# Side-chain replacements in a minibinder against an archaeal exosome protein

The target was an exosome protein from a Euryarchaeota archaeon.

Target sequence: MRGLPHLQVADSPPLFEWASSPHRRRKPRFGNLLTLAGHQSTVGLHHITWRATASAVSNVDVLADALAWLIGDEDAVELDRTRSFHGPELTLVKASTSNKRQAARSFARLGEANLRQLMEEFDQRLDHQRVLHFRLSMDSLIEGNPKLVDSTEAGTVKGQAKFELYSGLPAEDQLRATFDEALELAARLHP

Starting binder sequence: MRDILDFFRRIQERYPGDDAYFYLYVVESDGDRRRYYIIEVYNRDGELIYVDVFDEDDSFELR

Predicted structure:
Amino acid sequence: MRGLPHLQVADSPPLFEWASSPHRRRKPRFGNLLTLAGHQSTVGLHHITWRATASAVSNVDVLADALAWLIGDEDAVELDRTRSFHGPELTLVKASTSNKRQAARSFARLGEANLRQLMEEFDQRLDHQRVLHFRLSMDSLIEGNPKLVDSTEAGTVKGQAKFELYSGLPAEDQLRATFDEALELAARLHP
Amino acid sequence: MRDILDFFRRIQERYPGDDAYFYLYVVESDGDRRRYYIIEVYNRDGELIYVDVFDEDDSFELR
């Protein structure tokens, strides 16, 4: 063993499994800082969910395509049907993923302006279970331009992003790291 | 419950009162057996101009 934790650190969490035996290692001066930074950059969101309600006069297929684009997987879109008060059909459209990389890319599709607004409004939008809540204009999304709107706007798509936060580390730093990753991804999506 | 009624009042303030009809009701989903609130607004021509579905247990949907 070269005094470095085995490569399982790359395949599995490198938390405290790494045991520096006294005869080989010197306290790693850089490893602690890099380990903290690495952990934060790879585990930002637990999951993301997008939901919308389509009336009988809405184009459900177009809305489903928009959610498929947001989530990055057409097979993740689920439809459920109910009836409005006077009888015409309502369709509930949902797309969600617990794949962390897919969730991060989905969140980044909001784009820089929306992400910075959510970052500034974070305290108002994060619930006690670490889920960030926001809404997009359905019409603007269908045109390929995600736009944050108020919950009383007609025709919205609800977004819910569950943040992972580890105890023992400052919560604000972890949240900032997750937003920074999303901003980097968003910049690459827009050449 | 009170959060949905407060939100429903905000919806009533957003749309013309004399020319609009407001509905708040509860449905149960067959799939997960959860209860949902539905808010609908119709104009005087009978057209649906607002609809949304809210999970009973998630008050942050109402923010």
């Amino acid at each position: 063993m070269r005094g470095l934790p085995h490569l399982q650190v790359a395949d599995s969490p490198p938390l405290f499994e790494w045991a520096s035996s006294p005869h080989r290692r010197r306290k790693p001066r850089f490893g602690n800082l890099l380990t903290l930074a690495g952990h934060q950059s790879t585990v930002g969101l637990h999951h993301i969910t997008w939901r919308a309600t389509a009336s009988a006069v809405s184009n459900v297929d177009v809305l489903a395509d928009a959610l498929a684009w947001l989530i990055g997987d057409e097979d993740a879109v689920e439809l459920d049907r109910t009836r409005s008060f006077h009888g015409p059909e309502l369709t509930l459209v949902k797309a969600s993923t617990s794949n962390k990389r897919q969730a991060a890319r989905s969140f980044a599709r909001l784009g820089e302006a929306n992400l910075r607004q959510l970052m500034e409004e974070f305290d108002q939008r994060l619930d006690h279970q670490r889920v960030l809540h926001f809404r997009l204009s359905m019409d603007s999304l269908i045109e390929g331009n995600p736009k944050l709107v108020d919950s009383t706007e007609a025709g919205t798509v609800k977004g819910q992003a569950k943040f992972e936060l580890y105890s023992g580390l400052p919560a604000e730093d972890q949240l900032r790291a997750t937003f920074d990753e999303a901003l980097e991804l968003a910049a690459r999506l827009h050449p | 419950m009170r959060d949905i009624l407060d939100f429903f009042r905000r919806i009533q303030e957003r749309y013309p009162g004399d020319d609009a009809y407001f509905y708040l009701y509860v449905v149960e989903s067959d799939g997960d057996r959860r209860r949902y609130y539905i808010i609908e607004v119709y104009n005087r021509d009978g057209e649906l101009i607002y609809v949304d579905v809210f999970d009973e247990d998630d008050s942050f949907e109402l923010r």

All structures and binding outcomes were computed rather than measured.

## 1. Y42R + Y50R

Binder Tyr42, in strand 2, rested against target His86, and Tyr50, in strand 3, against target Glu153 and Ala154. Together, the replacements appeared strongly unfavorable to predicted binding and were dropped.

The binder shifted. Arg50 hydrogen-bonded to the backbone of target Thr152 and Glu153, but Arg42 only grazed target Pro88, and binder Tyr23 lost target Phe85 and His86. Lost aromatic packing may have been responsible, although neither replacement was tested alone.

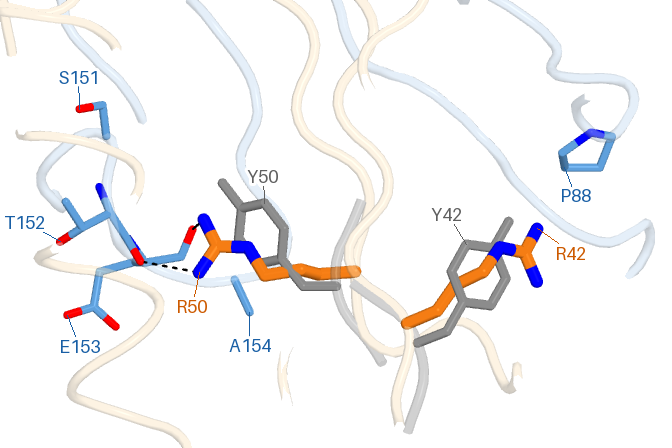
Y42R + Y50R near target Pro88 and Ser151 to Ala154, with the old binder overlaid on the new pose (old side chains gray, new ones orange, target residues blue). Only one of the repeated predictions is pictured each time, with dashes for its possible hydrogen bonds; the text follows the consensus of the predictions, so the two can differ.

## 2. Y25H + V27S

In binder strand 1, Tyr25 lay against target Phe85 and hydrogen-bonded to the backbone of Arg83 and Phe85, while Val27 had no stable contact. Predicted affinity was higher, and this variant became the best design so far.

In a shifted pose, His25 contacted target Ser84 and Phe85, keeping the Phe85 hydrogen bond. Ser27 bonded to target Thr82 and the Arg83 backbone, and binder Glu28 and Asp30 gained backbone bonds to target Thr82 and Arg81, respectively. The smaller polar pair probably let the strands fit more closely.

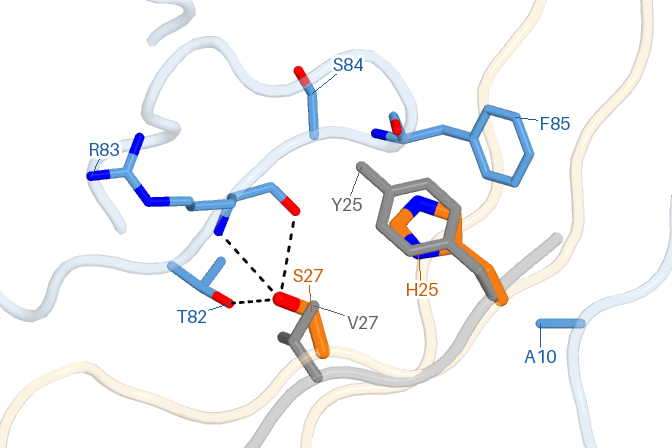
Y25H + V27S near target Thr82 to Phe85, with the old binder overlaid on the new pose.

## 3. F8Y + R10D

In the binder helix, Phe8 had no stable target contact, and Arg10 grazed target Ser151 and Thr152. The pair was a neutral change in the predictions and was not kept.

Tyr8 likewise found no partner, and Asp10 brushed Thr152. Both positions seemed peripheral enough to tolerate the new chemistry, including a charge reversal.

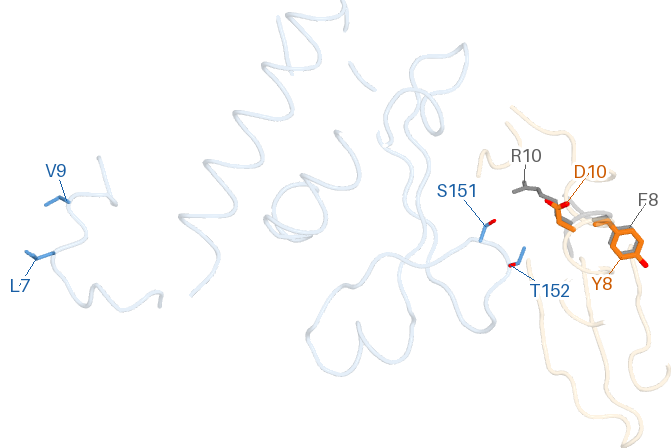
F8Y + R10D with target Leu7, Val9, Ser151 and Thr152.

## 4. L48M

Binder loop residue Leu48 lightly touched target Ser55. The variant was predicted to preserve affinity and was not adopted.

Met48 reached target Ser55, Ser84 and Leu90, but probably too loosely to add useful packing.

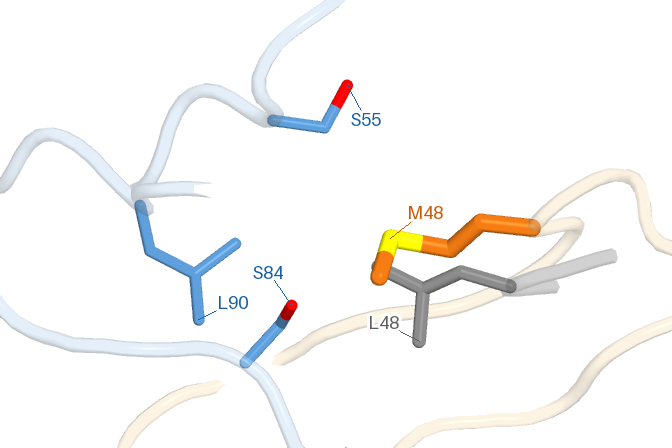
L48M with target Ser55, Ser84 and Leu90.

## 5. Y23K

Binder Tyr23, in strand 1, lay against target Phe85 and His86. Lysine appeared highly unfavorable to predicted binding and was rejected.

The complex could not be modelled reliably, so new contacts were unknown. A flexible, charged chain was plausibly a poor substitute for a broad ring against these aromatic residues.

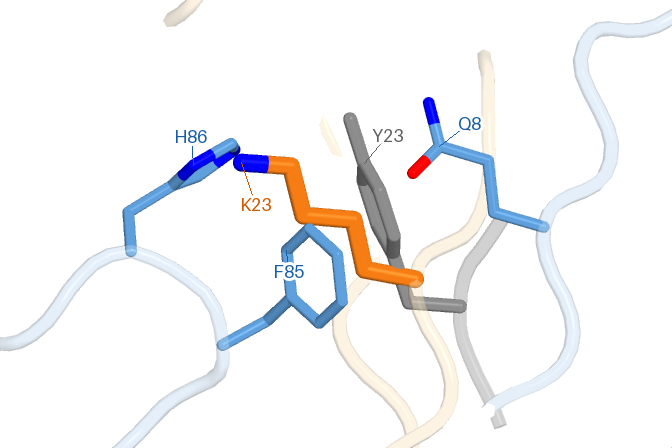
Y23K near target Gln8, Phe85 and His86, with the variant overlaid on the earlier pose.

## 6. Y15W + D18S

In the loop after the binder helix, Tyr15 hydrogen-bonded to the backbone of target Thr152, while Asp18 had no stable contact. Predicted affinity fell below that of the best design so far, and both replacements were discarded.

Trp15 rested on Thr152 without the hydrogen bond, and Ser18 remained unengaged. The binder moved, and its Phe7 and Ile11 lost their packing on Thr152. The larger ring may have displaced the helix, but an effect of Ser18 was not excluded.

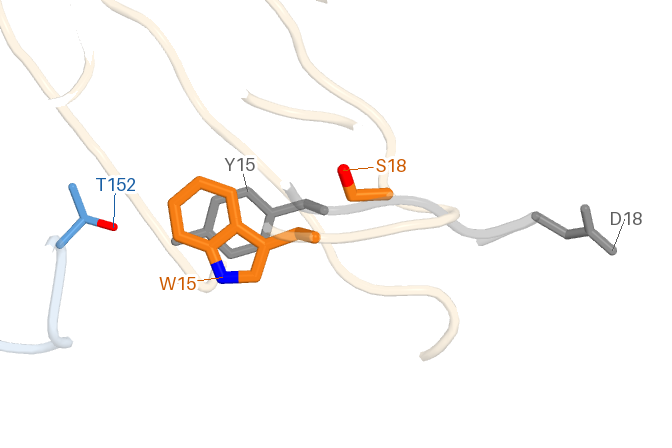
Y15W + D18S near target Thr152, with the old binder overlaid on the new pose.

## 7. Y42H

Binder Tyr42 leaned on target His86. Histidine was computed to be a neutral change, and tyrosine stayed.

His42 only skimmed target Ser84 and His86, but binder Tyr23 and Glu40 gained hydrogen bonds to His86 and Ser84, respectively. These may have offset the weaker packing and a lost salt bridge between binder Arg14 and target Glu153.

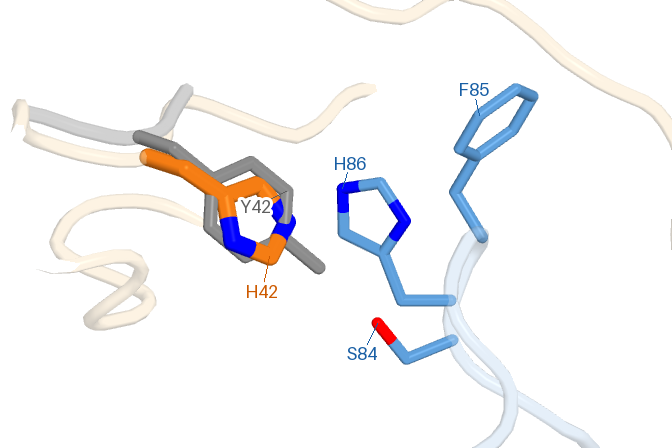
Y42H with target Ser84, Phe85 and His86.

## 8. E40L

Binder Glu40, in strand 2, contacted target Ser84 and Phe85 and hydrogen-bonded to the Phe85 backbone. The variant was classed as affinity-lowering in the predictions and was dropped.

Leu40 held no stable contact, the pose shifted, and binder Tyr23, His25 and Ser27 each lost an interaction. Leucine cannot accept a side-chain hydrogen bond, which suggested that the carboxylate had anchored this region.

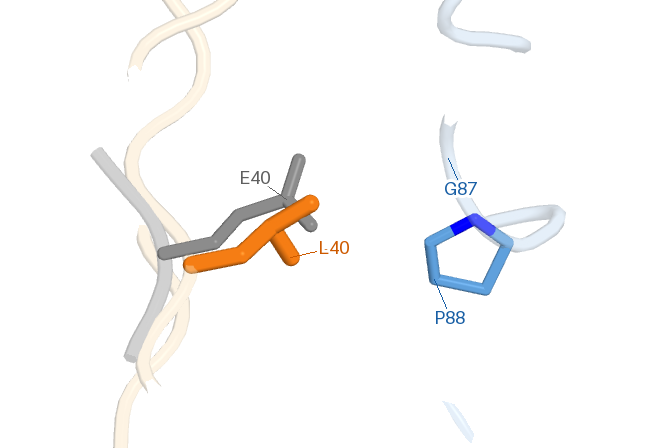
E40L near target Gly87 and Pro88, with the old binder overlaid on the new pose.

## 9. Y21F

Binder Tyr21, in strand 1, made no lasting target contact. Phenylalanine seemed inconsequential for predicted binding and was not retained.

Phe21 made no lasting contact either, so the hydroxyl was apparently dispensable.

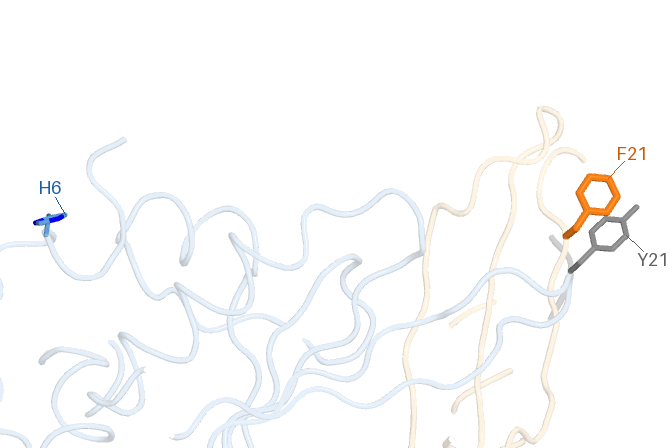
Y21F with target His6.

## 10. E61G

Glu61, in the binder's C-terminal loop, formed a salt bridge with target Arg135. Predicted affinity was similar, and the best design so far stood.

Gly61 had no stable partner. The lost bridge may have mattered little because binder Asp52 also paired with Arg135 in the starting design.

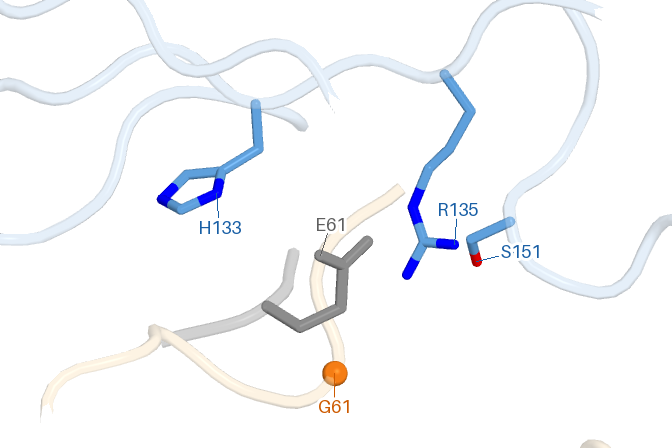
E61G with target His133, Arg135 and Ser151.

## 11. F7L + E40D

Binder helix residue Phe7 lay on target Ser151 and Thr152, and Glu40 engaged target Ser84 and Phe85. The modelled result was neutral, and neither replacement was carried forward.

Leu7 retained only Ser151. In a shifted pose, Asp40 kept the Phe85 backbone bond, and binder Tyr42 gained hydrogen bonds along target Ser84 to His86. The contrast with E40L suggested that the carboxylate mattered more than chain length.

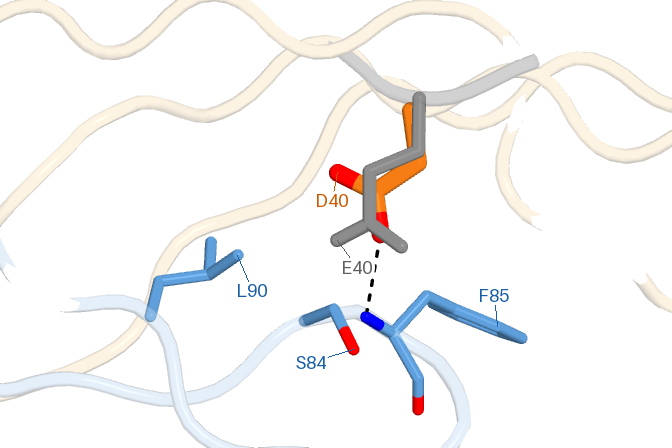
E40D with target Ser84, Phe85 and Leu90.

## 12. E56Q + F60V

In the binder's C-terminal loop, Glu56 had no stable contact and Phe60 rested on target Asp127. The variant was predicted to be affinity-preserving and was set aside.

Gln56 stayed unengaged, and Val60 merely brushed target His133. Packing a ring against an acidic residue had probably contributed little.

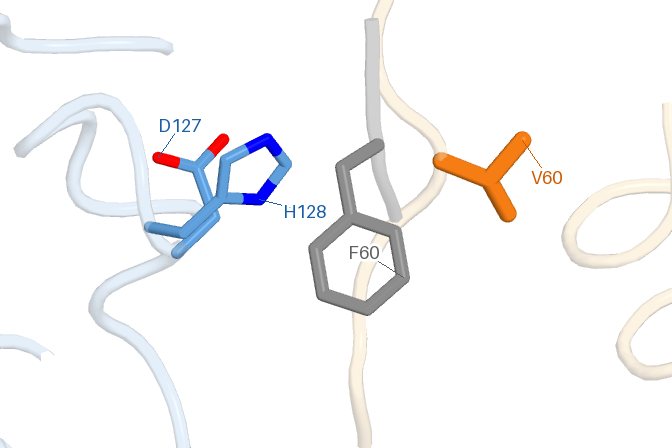
F60V with target Asp127 and His128.

## 13. Y21W

Binder Tyr21 lacked a stable target partner. Tryptophan appeared favorable to predicted binding, and this variant became the best design so far.

Trp21 also lacked a stable partner. Elsewhere, binder Phe54 settled against target Lys158, and the backbones of binder Asp30 and Asp57 bonded to target Asp80 and Gln160, respectively, while some contacts with target Ser151 and Thr152 disappeared. The effect may have been indirect, as no contact at position 21 explained it.

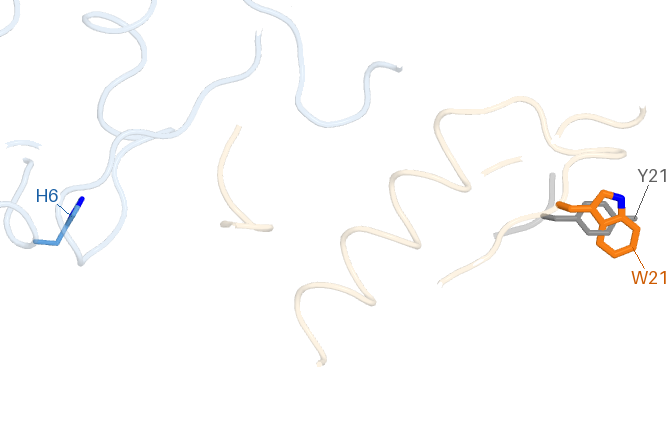
Y21W with target His6.

## 14. H25L

Binder His25 lay against target Ser84 and Phe85 and hydrogen-bonded to the Phe85 backbone. Predicted affinity was far lower, so histidine was kept.

Leu25 still touched Phe85, but the binder shifted, and its Ser27 and Glu28 lost their bonds to target Thr82. Tyrosine and histidine had both bonded to the target backbone here, so hydrophobic packing alone was probably insufficient.

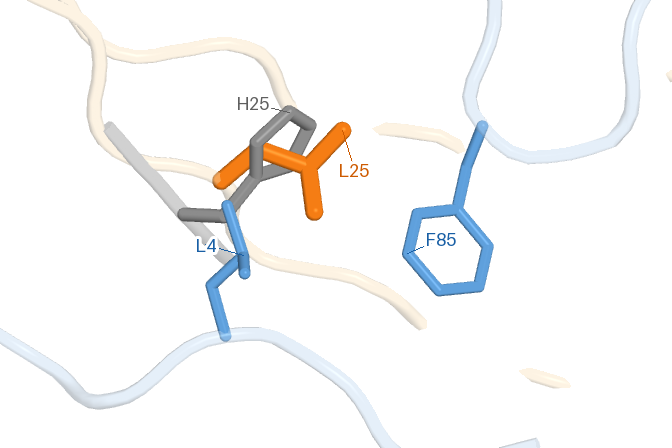
H25L near target Leu4 and Phe85, with the old binder overlaid on the new pose.

## 15. D58N

Binder loop residue Asp58 formed salt bridges with target Arg51 and Lys158. Asparagine was a predicted setback and was discarded.

Asn58 hydrogen-bonded to target Asp127 instead. Although similar in size, the neutral amide probably could not replace a negative charge beside this basic patch.

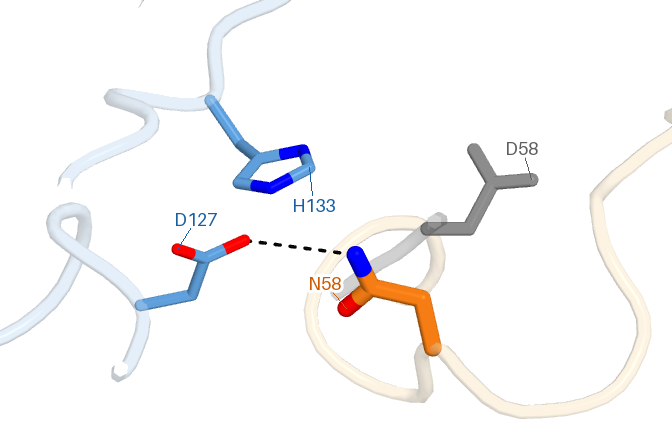
D58N near target Asp127 and His133, with the old binder overlaid on the new pose.

## 16. V53S + R63H

Binder Val53, in strand 3, contacted target Thr53 and Leu92 and bonded through its backbone to Lys158. Terminal Arg63 paired with target Glu121 and lay against Gln124 and Arg125. The variant was classed as affinity-preserving in the predictions and was not adopted.

Ser53 lost Leu92 but kept the Lys158 bond and added hydrogen bonds to Thr53. His63 retained only Arg125. The new bonds and relief of repulsion from Arg125 may have balanced the losses.

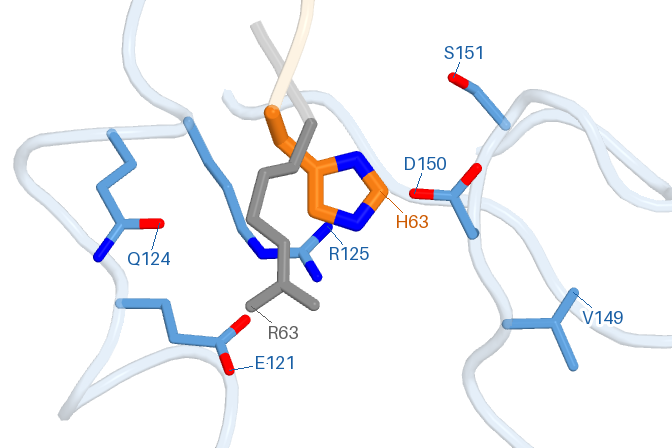
R63H with target Glu121, Gln124, Arg125 and Val149 to Ser151.

## 17. Y23H

Binder Tyr23 rested against target Phe85. Histidine appeared unfavorable to predicted binding and was rejected.

His23 still touched Phe85, but binder Phe54, Asp55 and Asp57 lost contacts with target Lys158, Arg51 and Gln160, respectively. Together with Y23K, this suggested a preference for a large, mostly nonpolar ring, although it did not explain the distant losses.

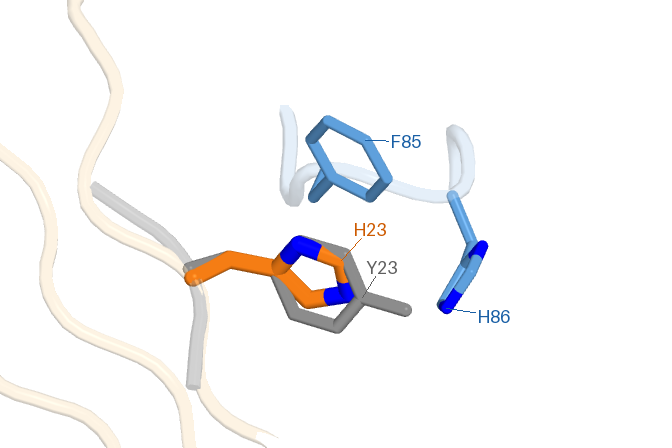
Y23H with target Phe85 and His86.

## Final design and target preferences

The best design overall carried Y21W + Y25H + V27S. Its interface was modelled with confidence, and its predicted binding was far better than that of the starting design.

Final binder sequence: MRDILDFFRRIQERYPGDDAWFYLHVSESDGDRRRYYIIEVYNRDGELIYVDVFDEDDSFELR

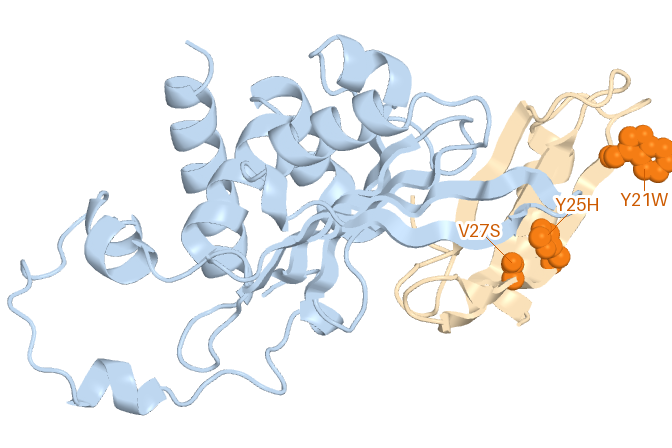
The final complex, with the target pale blue, the binder pale orange and side chains differing from the start shown as orange spheres.

The predictions favored a binder that combined aromatic packing with hydrogen bonds along target Asp80 to His86. Binder position 23 preferred tyrosine against Phe85, while positions 25 and 40 favored side chains able to bond to its backbone: histidine at 25, introduced together with a small polar serine at 27, and a carboxylate at 40. Position 58 favored a negative charge facing target Arg51 and Lys158. Tryptophan was preferred at 21 for unclear reasons, whereas the tested changes at 8, 10, 48, 56, 60 and 61 mattered little.

The predictions argued against lysine or histidine at 23, leucine at 25 or 40, and asparagine at 58, as well as the combinations Y42R + Y50R and Y15W + D18S.